A proline in a helical stretch of the target, a pyridoxamine 5'-phosphate oxidase family protein from Zhenpiania hominis, offers its small nonpolar ring to a nanobody. Around it lie leucine and alanine, several acidic and amide side chains, and a short loop. The structures and outcomes described here are all computational predictions, with no measured affinity behind them.

The target sequence, possibly one domain of the protein, is: MDEIMEFLKECKTSFVATCGGDQPYVRPQGFSMIYNGSLCFCTADEKATSKELKANPNVEISAANGTKFIRIRGKAEFQGQDAAEKALEMMPQLAQMVRPGKFEIFAVKGGTAVIADLTTGESKTIAL

The starting nanobody is: QVQLQESGGGLVQAGGSLRLSCAASGRTDNILFMAWFRQTPGKEREFVAAIIWSNGNPLYADSVKGRLTISRGNAKNTVSLQMNVLKPDDTAVYYCAAFQRLGDRYYLYWGQGTQVTVSS

In silico complex, binder last:
């Protein structure tokens, strides 16, 4: 978990892939945290990402820095208000995205994170 | 609803100091944090500092660490921003913000802003 978080912080921006029926969607985002042992990301209930994940929880997050990249694959599990309040205390700037609606946190569970280096061919798989 | 009133802005020479204050009134229960943002013409509002209401812990943007200090004021639901060693870059409209949870919804309120002008 710490290695995943360190890599995501180095990349600054990561990309969240969701399904809208048969259509894939990919959107940038910049927040992550470990909450109750799970890797978590944010959205808001009025956003398409939230609606897509509620209809189909399959999710992948990817980011790259130099020759290294990460792929985080699993299912979204929406968390309660305690997670949302923790995220906002870590990064008050997120408050600007909640208008109008609910700020939401989802955990990525039941999957894996793969960190790989394109130049060496090395990879590491971490269970979520 | 929360209403926010800033005060303490003005004109100051580079290297000088100002103290901004913000008072929240109205329905102020369950405020999670209060914060300062700033905005120059043609740019989006930039986070400056926040204070977490439950524990008093401050957070700062990197650009202002060591020069600006956010604290709770003596009056209920008041925050202050002490601004030291001011630079022309600090010239902006400074907005107070309050973030409140009511039920399962979150609300962000803004003051009307106070102008800070730092002359060289």
């Amino acid at each position: 978990m710490d290695e995943i978080m360190e890599f995501l912080k180095e990349c600054k921006t990561s990309f969240v892939a969701t399904c809208g029926g048969d259509q894939p969607y990919v959107r940038p985002q910049g927040f992550s945290m470990i909450y109750n042992g799970s890797l978590c990301f944010c959205t808001a209930d009025e956003k398409a990402t939230s609606k897509e994940l509620k209809a189909n929880p399959n999710v992948e997050i990817s980011a790259a820095n130099g020759t290294k990249f990460i792929r985080i694959r699993g299912k979204a599990e929406f968390q309660g208000q305690d997670a949302a309040e923790k995220a906002l205390e870590m990064m008050p700037q997120l408050a600007q995205m909640v208008r109008p609606g609910k700020f939401e946190i989802f955990a990525v569970k039941g999957g894996t994170a793969v960190i790989a280096d394109l130049t060496t061919g090395e990879s590491k798989t971490i269970a979520l | 609803q929360v209403q926010l009133q800033e005060s303490g802005g003005g004109l100051v020479q580079a290297g000088g100091s100002l103290r901004l204050s913000c008072a929240a009134s109205g329905r102020t229960d369950n405020i999670l944090f209060m914060a300062w943002f700033r905005q120059t013409p043609g740019k989006e509002r930039e986070f400056v500092a926040a204070i977490i209401w439950s524990n008093g812990n401050p957070l700062y943007a990197d650009s202002v660490k060591g020069r600006l200090t956010i604290s709770r004021g003596n009056a209920k639901n008041t925050v202050s921003l002490q601004m030291n060693v001011l630079k022309p870059d600090d010239t902006a409209v400074y907005y107070c913000a309050a973030f409140q949870r009511l039920g399962d919804r979150y609300y962000l309120y803004w003051g009307q802003g106070t102008q800070v002008t730092v002359s060289s």

Residues are numbered sequentially along each chain, without an antibody numbering scheme. At the start, binder F33, A50 and L59 surround the proline, target P92, while CDR3 reaches across target L88 toward Q81 and K102. Each step makes one or more substitutions in the incumbent, the best design so far, and is judged against it.

Step 1, F33->H in CDR1, is predicted to impair binding. The phenylalanine rests against target P92 and A95, whereas the histidine variant cannot be placed on the target with confidence. A smaller, more polar ring is probably a poor cover for these nonpolar residues. The starting design stays.

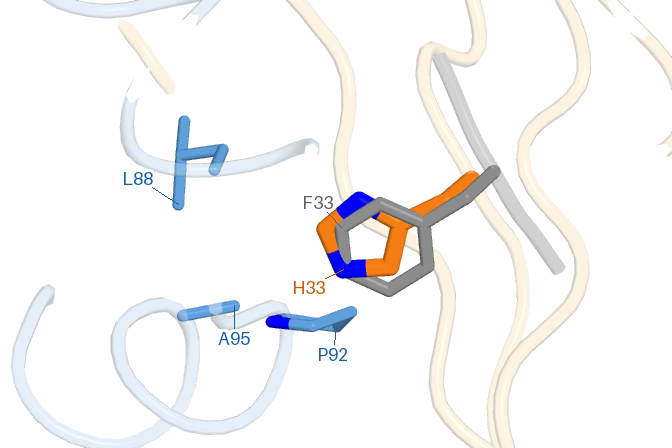
F33->H near target L88, P92 and A95, with the old side chain gray, the new one orange and target residues blue. The close-ups each come from a single predicted structure, whose polar contacts are dashed; only those that persist from model to model count as bonds in the text.

Step 2, L59->V in CDR2, is predicted to be helpful. Both side chains touch target P92, but with valine present, framework F47 also reaches the proline, and binder R105 hydrogen-bonds to the backbone of target P100. The shorter side chain may let the nanobody settle a little differently. V59 is carried forward.

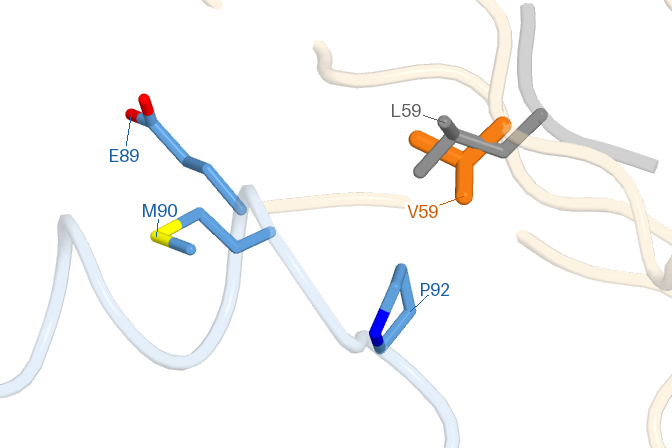
L59->V with target E89, M90 and P92.

Step 3 pairs R101->V/R105->K in CDR3 and is predicted to improve binding. Position 101 trades a salt bridge with target E85 for simple packing against it, and K105 gives up the arginine's hold on target P100 and G101. Elsewhere, binder L32 gains target E89, Y106 gains V98 and L108 gains Q96, while F33 loses A95. The added packing may outweigh the lost polar bonds, though the contacts do not settle this. Both substitutions enter the incumbent.

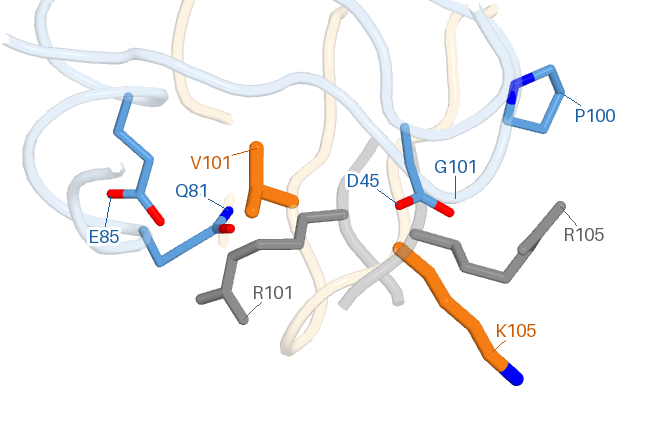
R101->V/R105->K with target D45, Q81, E85, P100 and G101.

Step 4, K105->R, is predicted to be harmless, with no real gain. The lysine has no lasting contact, and the restored arginine only grazes target P100. Since the two are interchangeable here, the preceding improvement probably comes from V101. The incumbent keeps K105.

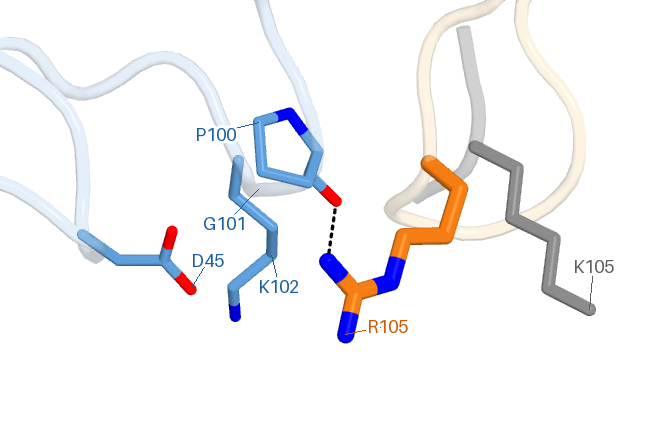
K105->R with target D45, P100, G101 and K102.

In step 5, I52->K/G103->S is predicted to be harmful. In CDR2, K52 keeps the isoleucine's contact with target E89 and adds a salt bridge. In CDR3, S103 loses the glycine's faint contact with target Q81. Binder F33 gains target L88, but V101 slips off E85. The cost could lie in desolvating the lysine or in restricting a loop that needs glycine's flexibility. The new salt bridge is not enough to carry the pair, and both are dropped.

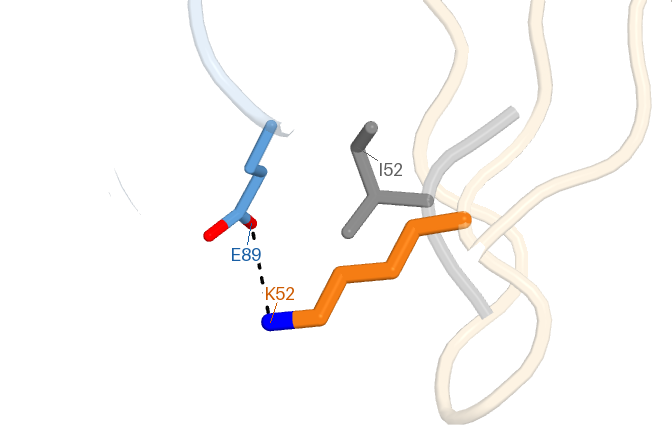
I52->K with target E89.

For step 6, F99->L in CDR3, the prediction is improved binding. Leucine keeps the contacts with target L88 and A95 and gives up V98. Binder V101 leaves target E85, but Y106 now touches target K102 and forms a backbone-to-backbone hydrogen bond with target G101. A smaller hydrophobic residue plausibly still covers the helical surface while letting CDR3 approach the neighboring loop. L99 joins the incumbent.

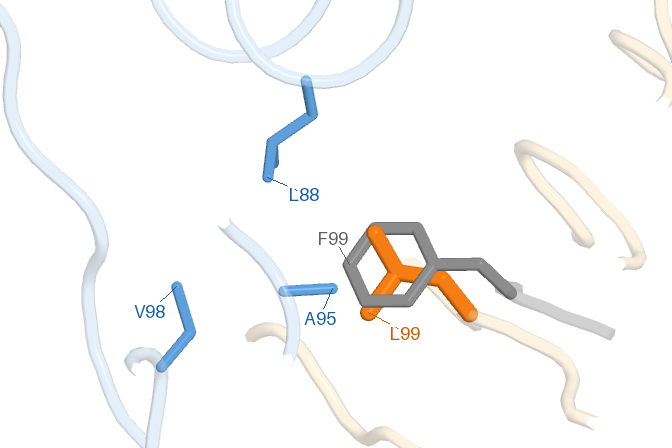
F99->L with target L88, A95 and V98.

Step 7, L32->F/F33->Y/G103->A/Y106->K, is predicted to impair binding. The CDR1 contacts survive: F32 touches target E85, L88 and E89 as leucine does, and Y33 stays on P92 with an added hydrogen bond to its backbone. The losses are in CDR3. A103 lacks the glycine's backbone hydrogen bond to target Q81. K106 retains only target L88, whereas the tyrosine also bonds to Q81 and G101 and lies against K102 and F103. Losing that ring is a likely cause, though it is not isolated. None of the four is kept.

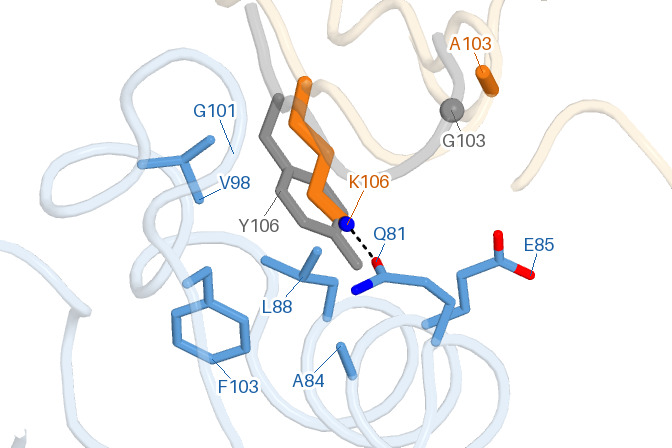
Y106->K and G103->A with target Q81, A84, E85, L88, V98, G101 and F103.

Step 8, F33->H/S54->R/L99->Q/L108->K, is predicted to be severely harmful, and the model finds no reliable arrangement of the complex. In the incumbent, F33 covers target P92, L99 meets L88 and A95, and L108 in CDR3 meets A95 and Q96, while S54 in CDR2 merely brushes E89. Making three hydrophobic contact residues polar or charged probably strips the core of the interface. H33 is already unfavorable alone, and the shares of the others cannot be separated. The incumbent stands.

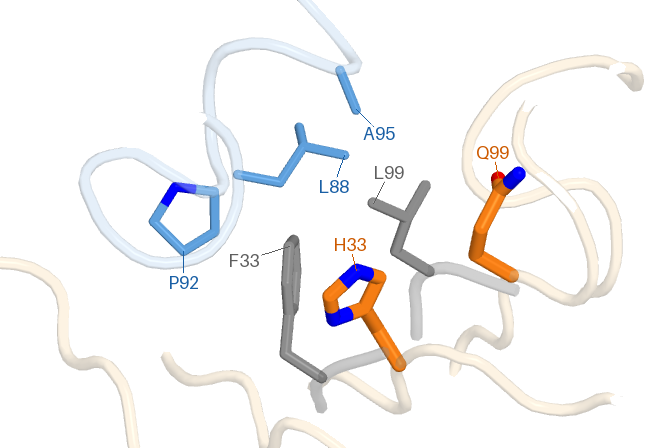
F33->H and L99->Q with target L88, P92 and A95.

With Y106->R/L108->F, step 9 is predicted to impair binding. F108 touches target A95 and Q96 just as leucine does. R106 reaches target V98 and hydrogen-bonds to the backbone of target F103, but abandons the tyrosine's contacts with Q81, L88, G101 and K102. As with lysine, a flexible charged chain seems a poor replacement for a broad ring, although the extra bulk at 108 may also contribute. Neither substitution is retained.

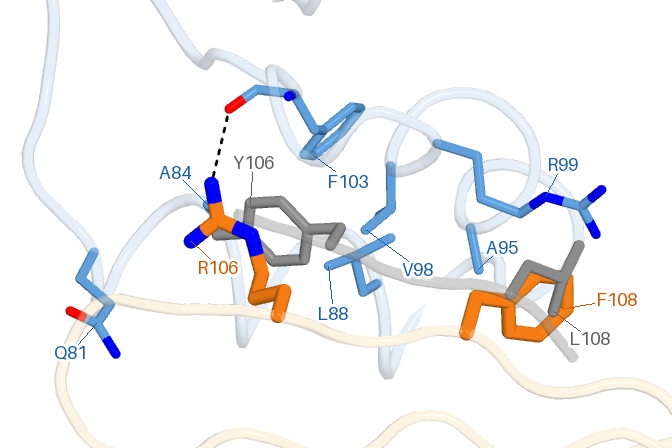
Y106->R/L108->F with target Q81, A84, L88, A95, V98, R99 and F103.

Step 10, V59->L/Y106->F, is predicted to leave binding about the same. Position 59 touches target P92 either way. Without the hydroxyl, F106 cannot hydrogen-bond to target Q81, but it lies along Q81, A84, E85, L88 and F103 and keeps the backbone bond to G101. The hydroxyl thus looks dispensable, although a gain at 106 could be masking a cost of returning to L59. The incumbent is unchanged.

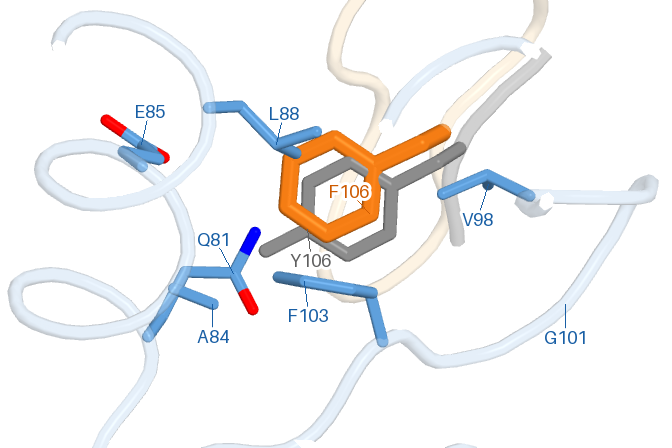
Y106->F with target Q81, A84, E85, L88, V98, G101 and F103.

Step 11, V101->R/Y106->F, is predicted to be helpful. Where valine only skims target Q81 and E85, R101 leans on Q81 and D82 and forms salt bridges with D82 and E85. F106 spans target Q81, A84, E85, L88 and V98, releasing the tyrosine's contacts with G101, K102 and F103. Binder D104 takes over from G103 in making a backbone hydrogen bond to target Q81, while binder L32 loses E89 and W110 loses Q96.

The arginine removed in step 3 has only E85 as a salt-bridge partner. Here, with L99 and F106 nearby, it also reaches D82, which suggests that its value depends on how the loop presents it. Both substitutions are carried forward, and credit belongs to the pair.

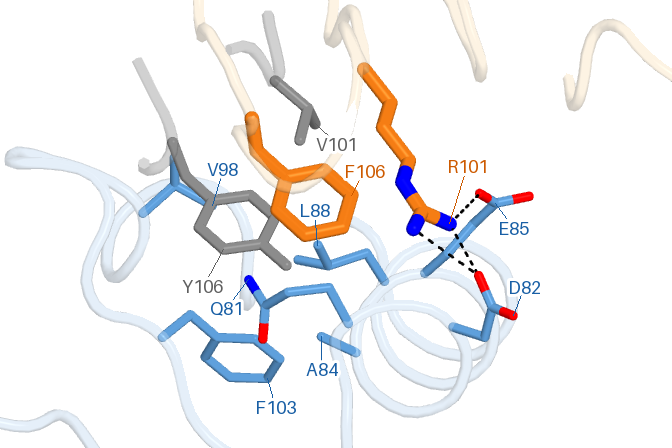
V101->R/Y106->F with target Q81, D82, A84, E85, L88, V98 and F103.

In step 12, F33->W is predicted to be harmless. Phenylalanine contacts target L88 and P92, while tryptophan spreads over E89, P92 and A95 and hydrogen-bonds to the backbone of L88. The position evidently has room for a larger aromatic, but the wider coverage brings no clear advantage, so F33 stays.

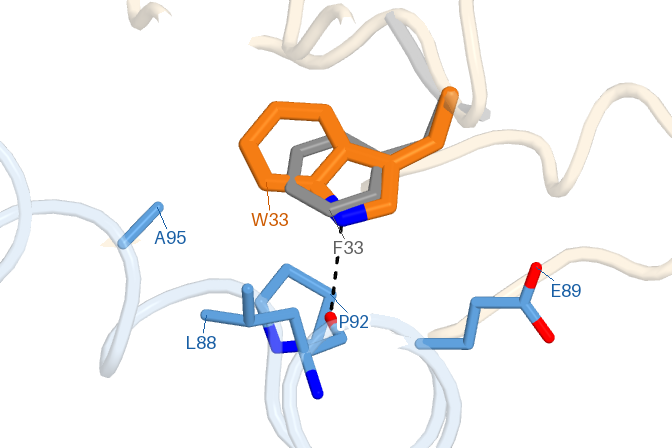
F33->W with target L88, E89, P92 and A95.

Step 13, L32->V/W53->L/S54->R/K105->R, is predicted to improve binding. V32 keeps the leucine's contact with target E85 and adds E89. R54 turns the serine's glancing contact with E89 into a salt bridge, and R105 touches target K102 where the lysine has no steady partner. Position 53 in CDR2 makes no lasting contact before or after. The bridge is an attractive explanation because, unlike K52, R54 supplies charge without replacing a hydrophobic contact, but no variant isolates it. All four enter the incumbent.

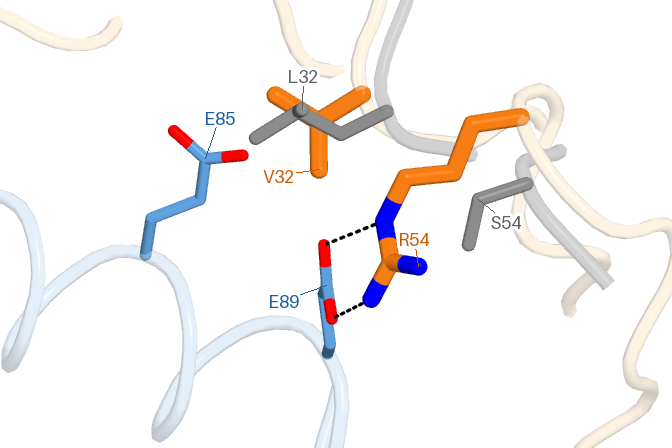
L32->V and S54->R with target E85 and E89.

Step 14, F106->M/L108->Y, is predicted to be harmful. Methionine preserves most of the ring's contacts but misses target V98, and Y108 holds target A95 while losing Q96. Binder R101 gains packing against target D82, yet D104 loses its backbone bond to Q81. Either the missing ring at 106 or the added bulk at 108 could be unsettling CDR3. Both are discarded.

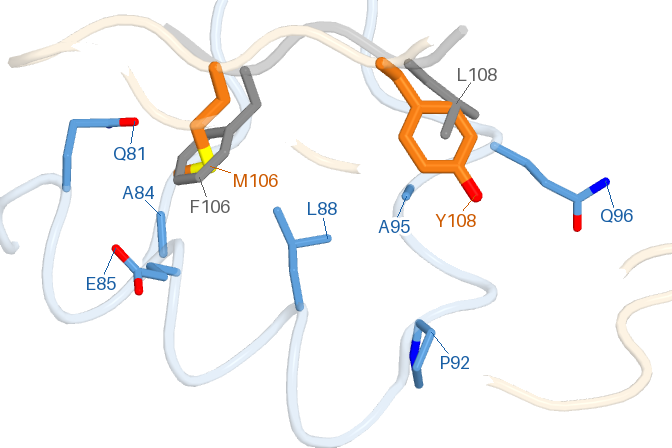
F106->M/L108->Y with target Q81, A84, E85, L88, P92, A95 and Q96.

For step 15, D104->E in CDR3, binding is predicted to hold steady. Both residues lie against target Q81 and hydrogen-bond to it through their backbone, a bond that should depend little on side-chain length. D104 remains.

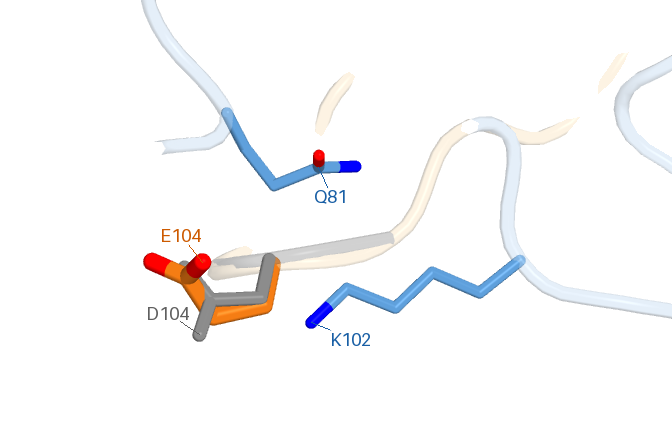
D104->E with target Q81 and K102.

Step 16 tries F33->W on the updated incumbent and is predicted to be neutral. Tryptophan again exchanges packing on target L88 for a hydrogen bond to its backbone, keeps P92, and adds E89 and A95. The nearby changes at binder positions 32 and 54 do not appear to alter this even trade, and F33 is retained.

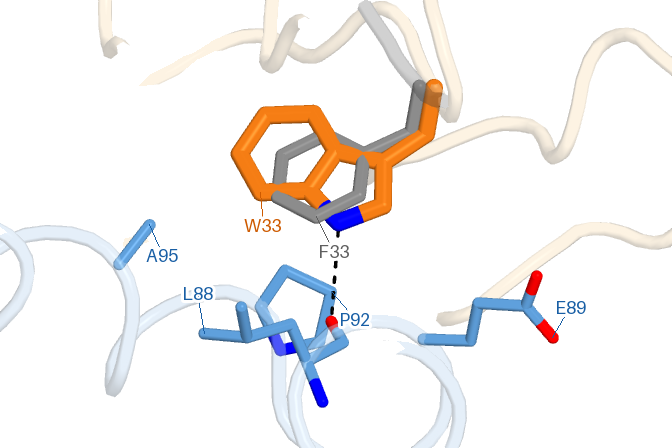
F33->W with target L88, E89, P92 and A95.

Step 17, I52->V, is predicted to be harmless. Both branched side chains rest against target E89, so isoleucine's extra carbon seems to add little. The incumbent keeps I52.

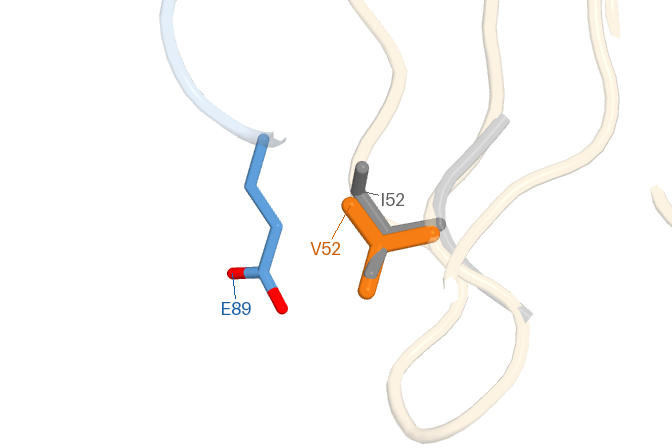
I52->V with target E89.

Step 18, R101->Y, is predicted to impair binding sharply. Tyrosine still touches target Q81 but cannot form the salt bridges with D82 and E85, and binder D104 loses its hold on Q81 as well. In this version of CDR3, the arginine appears both to complement the acidic pair and to keep the loop in place. A bulky neutral ring does neither, and R101 stays.

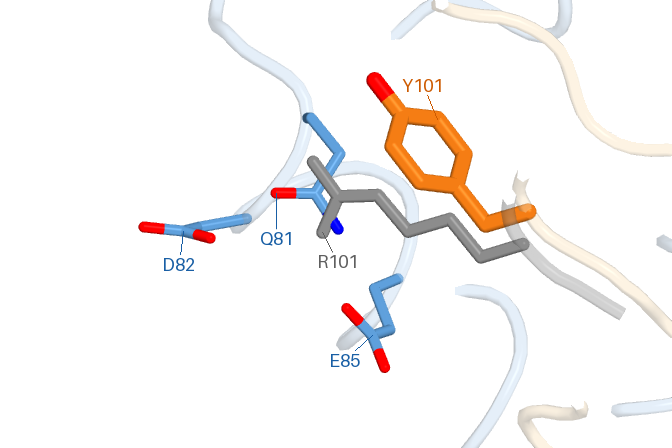
R101->Y with target Q81, D82 and E85.

The best design overall is the one from step 13. It has a confidently modelled interface and is predicted to bind far better than the start. Its net substitutions are L32->V/W53->L/S54->R/L59->V/F99->L/Y106->F, with positions 101 and 105 back at their original arginines.

Its sequence is: QVQLQESGGGLVQAGGSLRLSCAASGRTDNIVFMAWFRQTPGKEREFVAAIILRNGNPVYADSVKGRLTISRGNAKNTVSLQMNVLKPDDTAVYYCAALQRLGDRFYLYWGQGTQVTVSS

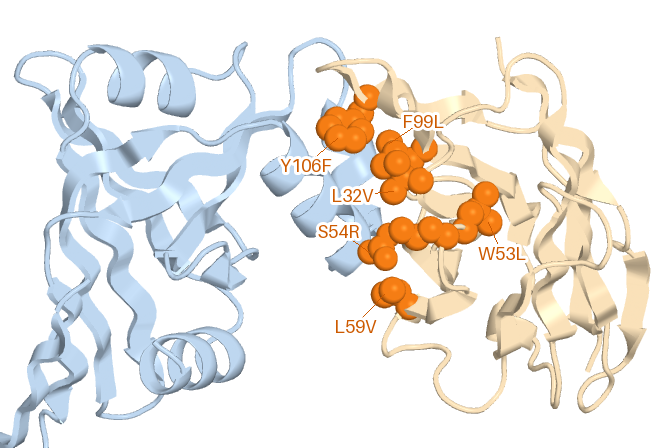
The whole final complex, with the target pale blue, the binder pale orange and side chains that differ from the start as orange spheres.

For this target, the predictions favor a hydrophobic center over target L88, P92 and A95. Binder position 33 suits phenylalanine or tryptophan, supported around the proline by F47, A50 and a compact V59. Leucine does better than phenylalanine at 99, and L108 covers target A95 and Q96 beside framework F37. Position 106 favors an aromatic ring against target L88, with phenylalanine serving in the best design.

Along the acidic edge, the predictions favor arginine at 101 when the loop lets it reach both target D82 and E85, with the backbone of position 104 holding Q81. The best design meets target E89 with R54, flanked by small branched residues at 32 and 52. There is latitude between isoleucine and valine at 52, aspartate and glutamate at 104, and lysine and arginine at 105.

The clearest substitutions to avoid are histidine at 33 and tyrosine at 101. With less certainty, since they appear only in combinations, the predictions also disfavor lysine at 52, replacing G103, glutamine at 99, nonaromatic residues at 106, and charged or aromatic residues at 108.